The target was the phosphohistidine phosphatase SixA from Cellvibrionaceae: MELFVLRHGHAEAEASSDSLRPLSATGAKEIAEIYSKCSDSLANVELILVSPYVRAQQTLSTLTDLSPHLQNVPQQTTTLLVPGASSMAIIDYLYTQATECSVGSILLVSHQPLVGTLVDSLCNLDPGCYRMGTAAMASIDADVVAAGCAELRWLRHP

The starting binder was an antibody Fv: VH: QVQLVESGGGLVKPGGSLRLSCAASGFTFSDHTMSWVRQAPGKGLEWVGRIRKKATGATTDYAAPVKGRFTFSRDDSKNTLYLQMSSLKTEDTALYYCTTKSWVYTTRVELFEYWGQGTLVTVSS VL: DIQMTQSPSSLSASVGDRVTITCRASQSVGKSLNWYQQKPGKAPKFLIYAASYLAGGVPSRFRGSGSGTDFTLTISSLQPEDFATYYCQQALTNTWTFGQGTKVEIK

Predicted complex (target, then binder):
Amino acid sequence: MELFVLRHGHAEAEASSDSLRPLSATGAKEIAEIYSKCSDSLANVELILVSPYVRAQQTLSTLTDLSPHLQNVPQQTTTLLVPGASSMAIIDYLYTQATECSVGSILLVSHQPLVGTLVDSLCNLDPGCYRMGTAAMASIDADVVAAGCAELRWLRHP
Amino acid sequence: QVQLVESGGGLVKPGGSLRLSCAASGFTFSDHTMSWVRQAPGKGLEWVGRIRKKATGATTDYAAPVKGRFTFSRDDSKNTLYLQMSSLKTEDTALYYCTTKSWVYTTRVELFEYWGQGTLVTVSS
Amino acid sequence: DIQMTQSPSSLSASVGDRVTITCRASQSVGKSLNWYQQKPGKAPKFLIYAASYLAGGVPSRFRGSGSGTDFTLTISSLQPEDFATYYCQQALTNTWTFGQGTKVEIK
């Protein structure tokens, strides 16, 4: 399975709650920049999993507006990708998609600290070895979707 | 209700120009990529191109047969999509549709695509 | 551009028949393949996306399958309202292309 892990773009600091903080204009530019670096790699994405938080939803909306292909890829909104979610829970879900549903390529749109923990856990990396800035994209090759069983192919920043 | 209404079609001579409009209602027009599709009488569908939303730079893609002759624009204050056609050829004779896709988030996530009724352009001597 | 070729160009079938239409791309499009239905005198209707996902409001008798270059649309039990022309469309690249269409006629 090919996994792409995208941290949402830069978001406004103020909102009525954290989950409602919207993507900023700077964040939208970041998404355009990361898309220009990753567009060929994303052409095989078969499923998108996205956090219900506004900034993640708007990150995805910006990305699908740029990408004719991603505009037509099935989407699932899931609380497994909220900032405080367990990396083990999302890994178990991804394992099921790979083994039981034959999904070959998945894009995740989520938040720190989860995206960093997820990449570190899958790829057996030391905590903080690689930084997931806003709109950073990690590509992971996971023949087996389990902790310590995947390889980080690349990590790109806008 | 989502509604797309094309207008501005008519008879024009080869080499001429024509401007089509697509009036949109029932959705937030500024949040949508808009597309044009055409269909020659008795023939199949042909994708003409798209214009992205202004928040992503309003960038365009054109099908090869129309590139350099057709220009898309949008006026989000009027909820209107435009197609400026120039150097028209007889092979541009078609019914022209505007379209958009929309993800709908209810009890399930569904993808819809909305189409207008089309406006007829006839390019003939 | 990616050329899309449909087969057959037309067919006749009876109500209740299982109908299969094929679409071949000139190069791989992964699963980035849509299907449209068009009835005479009407705008096209969005039917299937991502090779196999039903668009909103589409009856479950419609089924899409395939990946890469070879795709099928199946109608499990043809209804009178399914008399239409069907188009495939690749949606992978920035320049989308349609197949030439398959006309389904009901006996």

Heavy-chain residues carry the prefix H:, light-chain residues L:, and target residues none. Numbering is sequential along each chain and follows no antibody scheme.

The site ran from a helix bearing S61, T62, D65 and L66, through a helical stretch from P68 to N72, to the loop at P74 and the strand at Q75. CDR-H1 and CDR-H2 gathered around D65, CDR-H3 lay along Q71 to Q75, and the light chain met A43, E46, P68, H69 and P74. All structures and effects on binding described here were computational predictions, and none was measured.

## Mutant 1: L:Y53

The first replacement was Y to P at position L:53, in CDR-L2, where the tyrosine packed against P74. It was predicted to be severely damaging, and the model could no longer place the antibody with confidence. Aromatic rings stack well on proline, so losing this ring probably mattered, although the new proline may also have strained the backbone.

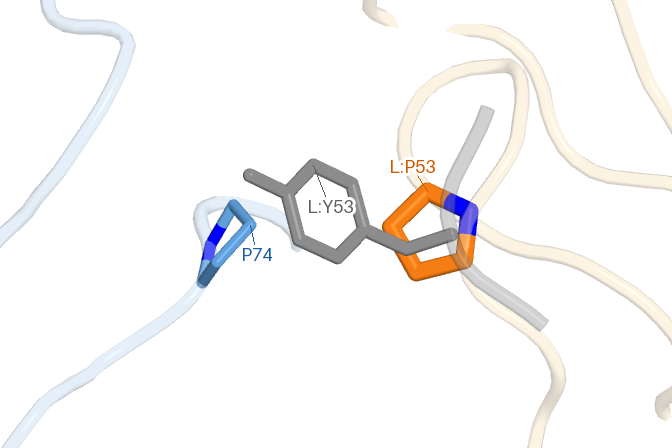
Y to P at position L:53 beside P74, with the old side chain in gray, the new one in orange and the target in blue. Dashes in these pictures mark polar contacts in a single prediction; only those that persist from model to model count as bonds in the text.

## Mutant 2: L:Y49

The framework residue L:Y49 also rested on P74. Replacing Y with L at position L:49 was expected to reduce affinity sharply, and no reliable binding pose emerged. Leucine is hydrophobic but lacks a flat face, which suggested that shape mattered here as well as nonpolar character.

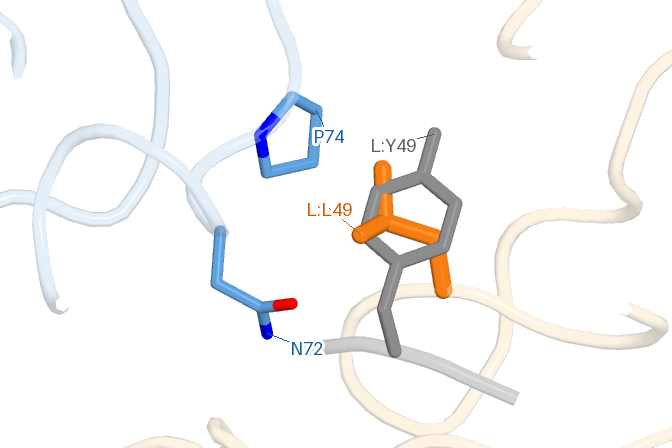
Y to L at position L:49, with N72 and P74.

## Mutant 3: H:T56

In CDR-H2, H:T56 hydrogen-bonded to D65 and packed against T62, D65 and L66. With T to L at position H:56, the modelled interface deteriorated badly and its geometry became uncertain. A likely explanation was that a hydroxyl suited to the carboxylate had given way to a bulkier group unable to bond with it.

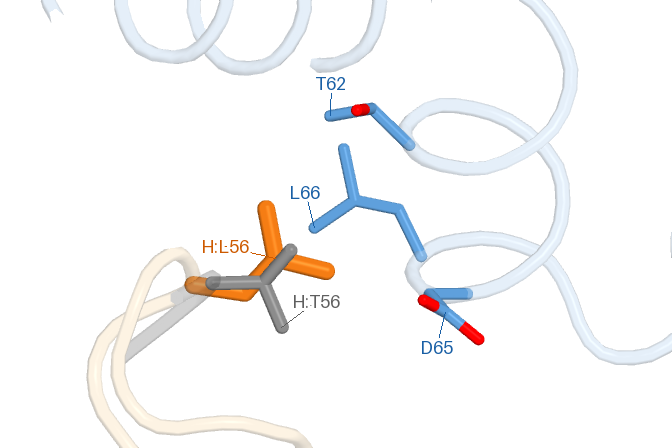
T to L at position H:56, with T62, D65 and L66.

## Mutant 4: H:V109

The next replacement was V to D at position H:109, a CDR-H3 residue that only grazed Q75. This mutant came out ahead in the prediction and became the best design so far. The aspartate hydrogen-bonded to both the backbone and the side chain of T77. It apparently made use of polar groups on the strand that valine could not engage.

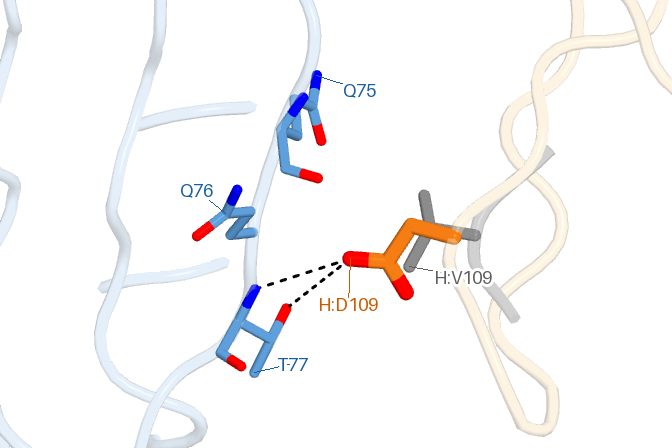
V to D at position H:109, with Q75, Q76 and T77.

## Mutant 5: H:T56, L:Y53 and L:L92

On the design carrying H:D109, T to I at position H:56 was combined with Y to F at position L:53 and L to Q at position L:92. The original residues bonded to D65, packed on P74 and packed on H69, respectively. The combination was predicted to weaken binding greatly and gave no dependable pose. Isoleucine, like leucine before it, lacked the hydroxyl for D65, but the loss could not be assigned to any single replacement.

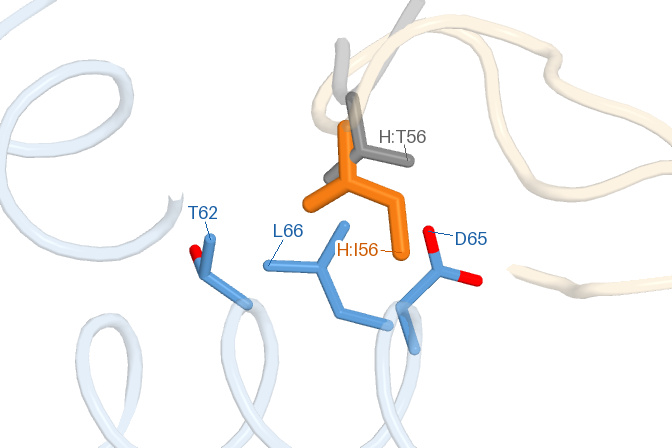
T to I at position H:56, overlaid on the earlier design's pose, with T62, D65 and L66.

## Mutant 6: H:L111

H:L111, in CDR-H3, made only faint contact with Q71 and N72. The replacement L to K at position H:111 fell far behind in the prediction. The lysine did form a hydrogen bond to the backbone of Q71, and L:A91 gained packing on N72, while H:K101 lost its own. These shifts did not explain so large a decline, though placing a second positive charge near H:K101 may have been costly.

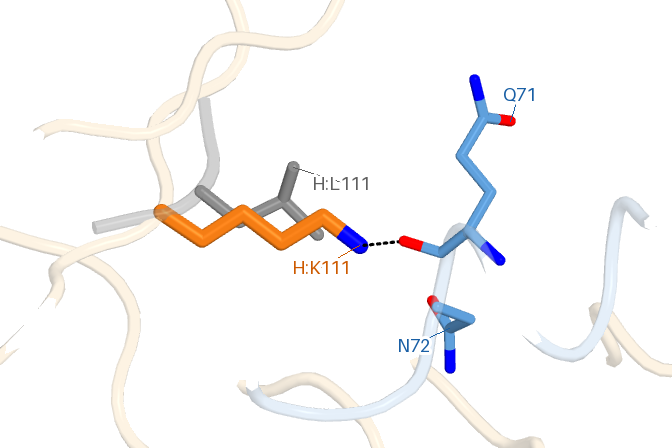
L to K at position H:111, with Q71 and N72.

## Mutant 7: H:R52, L:Y49 and L:N94

This mutant joined R to N at position H:52, Y to L at position L:49 and N to I at position L:94. The arginine had bonded to the backbone of D65 and L66, the tyrosine had covered P74, and the CDR-L3 asparagine had touched P68. Affinity was expected to drop steeply, and the complex could not be modelled with confidence. L:L49 had been enough for such a result in mutant 2, so little could be learned about the other replacements.

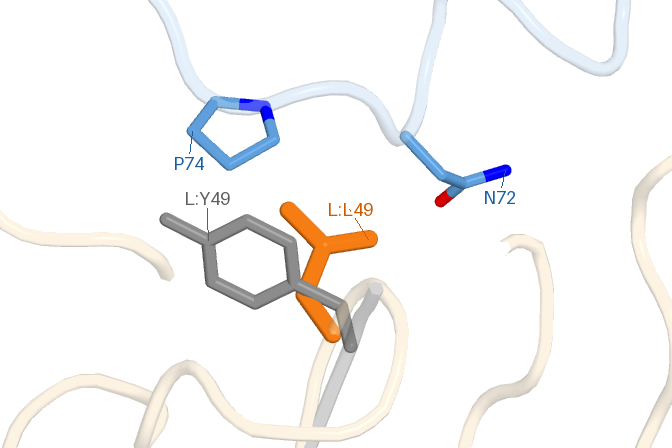
Y to L at position L:49, overlaid on the earlier design's pose, with N72 and P74.

## Mutant 8: H:T33, H:K101 and H:W103

H:T33 in CDR-H1 bonded to D65. In CDR-H3, H:K101 packed on N72, while H:W103 lay across V73, P74 and Q75 and bonded to the backbone of Q71. The replacements were T to D at position H:33, K to W at position H:101 and W to F at position H:103. Together they were predicted to be highly damaging, leaving the pose unresolved. Repulsion from D65, crowding at N72 and loss of the indole's hydrogen-bond donor were all plausible causes, and none was tested separately.

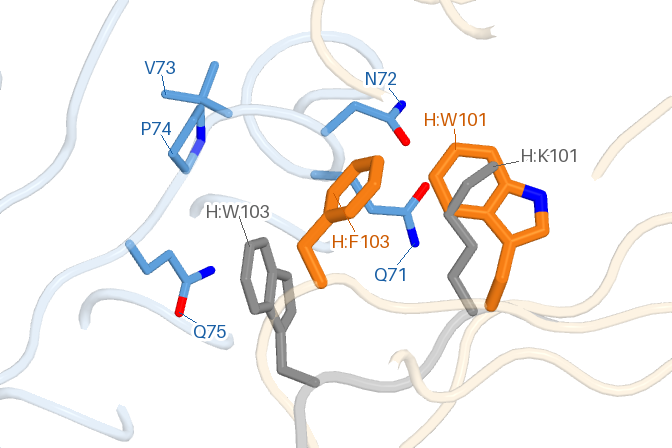
W to F at position H:103 and K to W at position H:101, overlaid on the earlier design's pose, with Q71 through Q75.

## Mutant 9: L:L92

In CDR-L3, L:L92 packed against H69. After L to E at position L:92, the modelled interface deteriorated severely, with no trustworthy pose remaining. Glutamate can pair with histidine, but this spot seemed to suit nonpolar packing better, perhaps because partly burying a carboxylate cost too much.

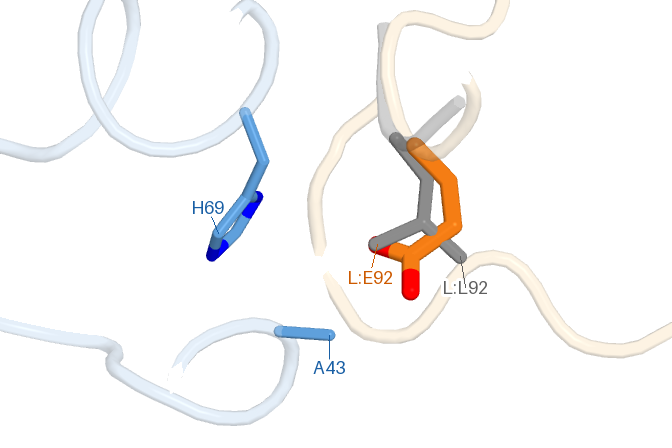
L to E at position L:92, with A43 and H69.

## Mutant 10: H:Y105

Y to R at position H:105 replaced a CDR-H3 tyrosine that hydrogen-bonded to Q75. It was predicted to strengthen binding and was kept alongside H:D109. The arginine retained a bond to Q75 and also reached Q57, bonding to it and packing against it. H:D109 settled against Q75 and Q76, although H:W103 lost contact with V73. A long side chain rich in hydrogen-bond donors was probably well suited to bridging the glutamines.

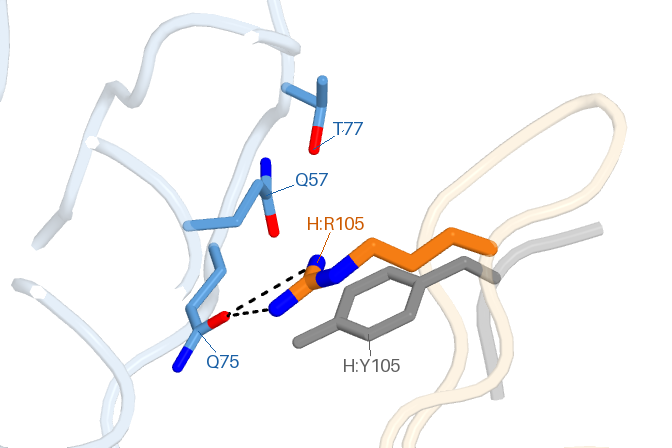
Y to R at position H:105, with Q57, Q75 and T77.

## Mutant 11: H:T33, H:K53 and L:N94

Here T to I at position H:33 accompanied K to H at position H:53 and N to D at position L:94. The threonine had bonded to D65. The CDR-H2 lysine had bonded to S61, packed on D65 and bonded to it through its own backbone, and the asparagine had by now only brushed P68. The set was expected to enhance affinity, and all three replacements were carried forward.

H:I33 traded the hydrogen bond for packing on D65 and Q71, and L:W96 also gained contact with Q71. H:H53 gave up S61 but added a side-chain bond to D65, while L:D94 remained peripheral. The histidine may have taken over the threonine's polar role as isoleucine filled space, but the individual contributions were not isolated.

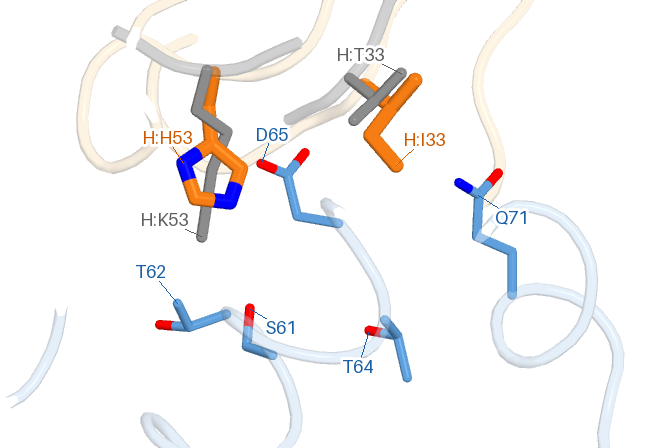
K to H at position H:53 and T to I at position H:33, with S61, T62, T64, D65 and Q71.

## Mutant 12: L:Y49

Y to D at position L:49 changed the framework tyrosine that packed on P74. The mutant came out far behind the best design so far in the prediction. The aspartate touched N72 instead of P74, and both H:I33 and L:W96 lost their packing on Q71. Taken with the leucine result, this suggested that P74 needed a broad aromatic partner here.

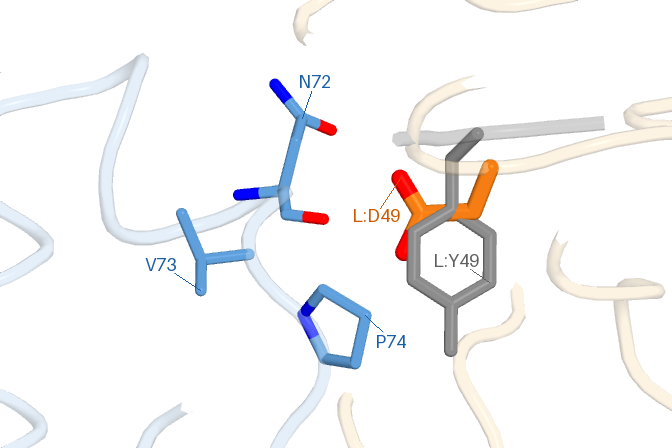
Y to D at position L:49, with N72, V73 and P74.

## Mutant 13: L:A91

L:A91, in CDR-L3, sat near P68, H69 and N72 with little direct contact. The replacement A to M at position L:91 was predicted to weaken binding. Methionine packed on N72, but the hydrogen bond that H:K101 was by then making to N72 disappeared. The added bulk probably disturbed a more useful polar interaction.

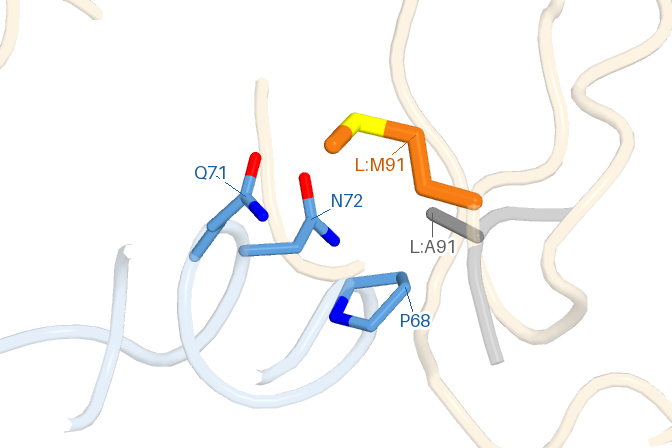
A to M at position L:91, with P68, Q71 and N72.

## Mutant 14: H:H53, L:L92 and L:W96

H to K at position H:53 restored the original lysine, together with L to F at position L:92 and W to T at position L:96. The histidine had bonded to D65, the leucine had packed on H69, and the CDR-L3 tryptophan had covered P68 and Q71. A large loss of affinity was predicted, and no convincing pose was found. Lysine had been compatible with a defined pose earlier, so suspicion fell more on the light-chain pair, without distinguishing between them.

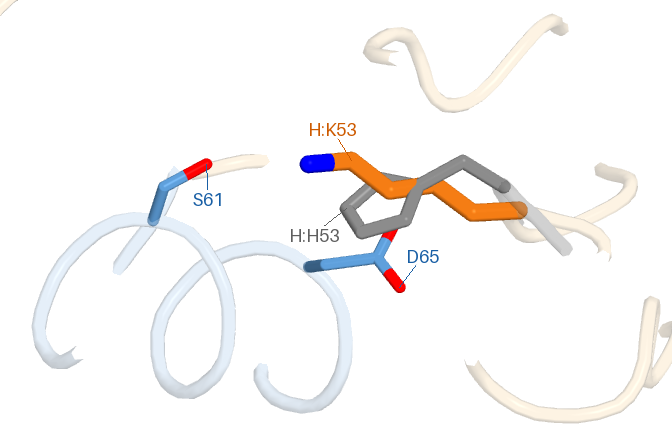
H to K at position H:53, overlaid on the earlier design's pose, with S61 and D65.

## Mutant 15: H:R50, L:Y49 and L:L92

This mutant combined R to I at position H:50, Y to D at position L:49 and L to I at position L:92. The old residues packed on P68, P74 and H69, respectively. The modelled interface deteriorated drastically, and the antibody's placement was again uncertain. Because L:D49 alone had caused a large predicted loss, the effect of either isoleucine remained unknown.

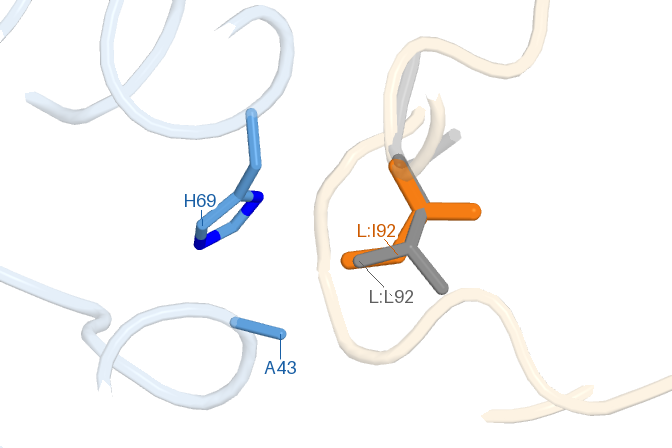
L to I at position L:92, overlaid on the earlier design's pose, with A43 and H69.

## Mutant 16: H:D109

D to P at position H:109 removed the aspartate that packed on Q75 and Q76 and bonded to T77. It was expected to reduce affinity. Proline, like the original valine, only skimmed Q75. The bonds from H:R105 to Q57 and from H:K101 to N72 were lost, as was the packing of H:I33 on Q71, although H:K101 and H:W103 regained packing on N72 and V73. The aspartate thus appeared both to engage T77 and to help position CDR-H3.

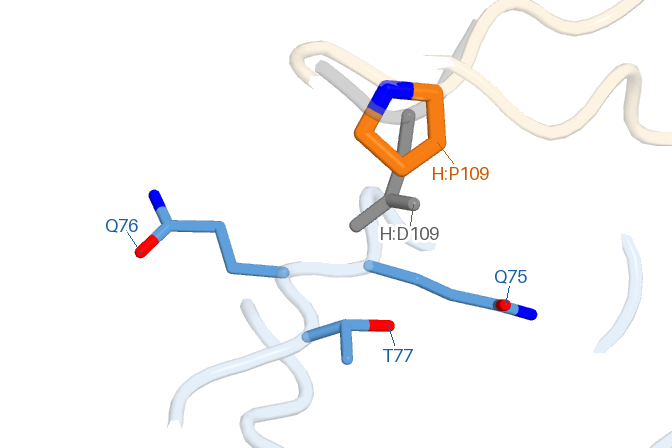
D to P at position H:109, with Q75, Q76 and T77.

## The resulting design

The best design overall was mutant 11: VH: QVQLVESGGGLVKPGGSLRLSCAASGFTFSDHIMSWVRQAPGKGLEWVGRIRHKATGATTDYAAPVKGRFTFSRDDSKNTLYLQMSSLKTEDTALYYCTTKSWVRTTRDELFEYWGQGTLVTVSS VL: DIQMTQSPSSLSASVGDRVTITCRASQSVGKSLNWYQQKPGKAPKFLIYAASYLAGGVPSRFRGSGSGTDFTLTISSLQPEDFATYYCQQALTDTWTFGQGTKVEIK

It carried H:I33, H:H53, H:R105, H:D109 and L:D94. Its interface was modelled with confidence, and it came out far ahead of the starting antibody in the prediction.

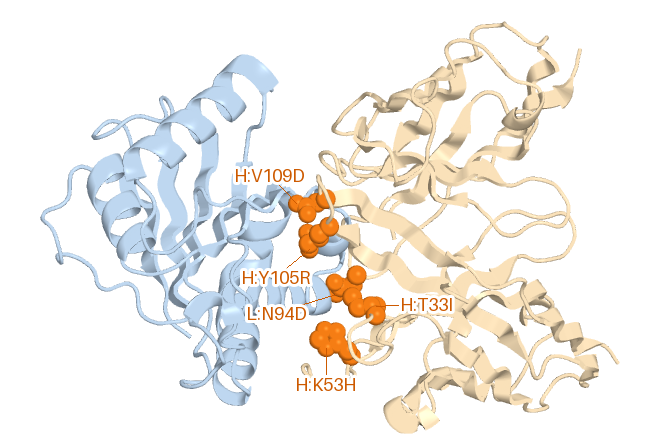
The whole final complex, with the target in pale blue, the binder in pale orange and the side chains that differ from the start as orange spheres.

## What the target favored

The predictions favored hydrogen-bonding partners around D65, supplied by H:R52, H:H53 and the small hydroxyl-bearing H:T56, with H:I33 packing alongside. At the other end of the site, they favored a long donor at H:105 to span Q57 and Q75, and a short carboxylate at H:109 to engage T77.

Between these polar patches, the preferred design relied on packing: the aromatic rings of L:Y49 and L:Y53 on P74, and leucine at L:92 on H69. It also kept H:W103 on P74 and Q75, L:W96 on P68 and Q71, H:R50 on P68 and H:K101 bonded to N72, though these were only ever changed in combination. The salt bridge from L:K31 to E46 and the bond from L:S32 to H69 went untested.

The predictions argued against removing the tyrosine rings at P74, putting a bulky nonpolar residue at H:56 or H:109, introducing an acid at L:92, or crowding the region around N72 with methionine at L:91 or lysine at H:111. New contacts were most clearly favored where polar side chains reached unused target groups at the edge of the site and left the central packing largely intact.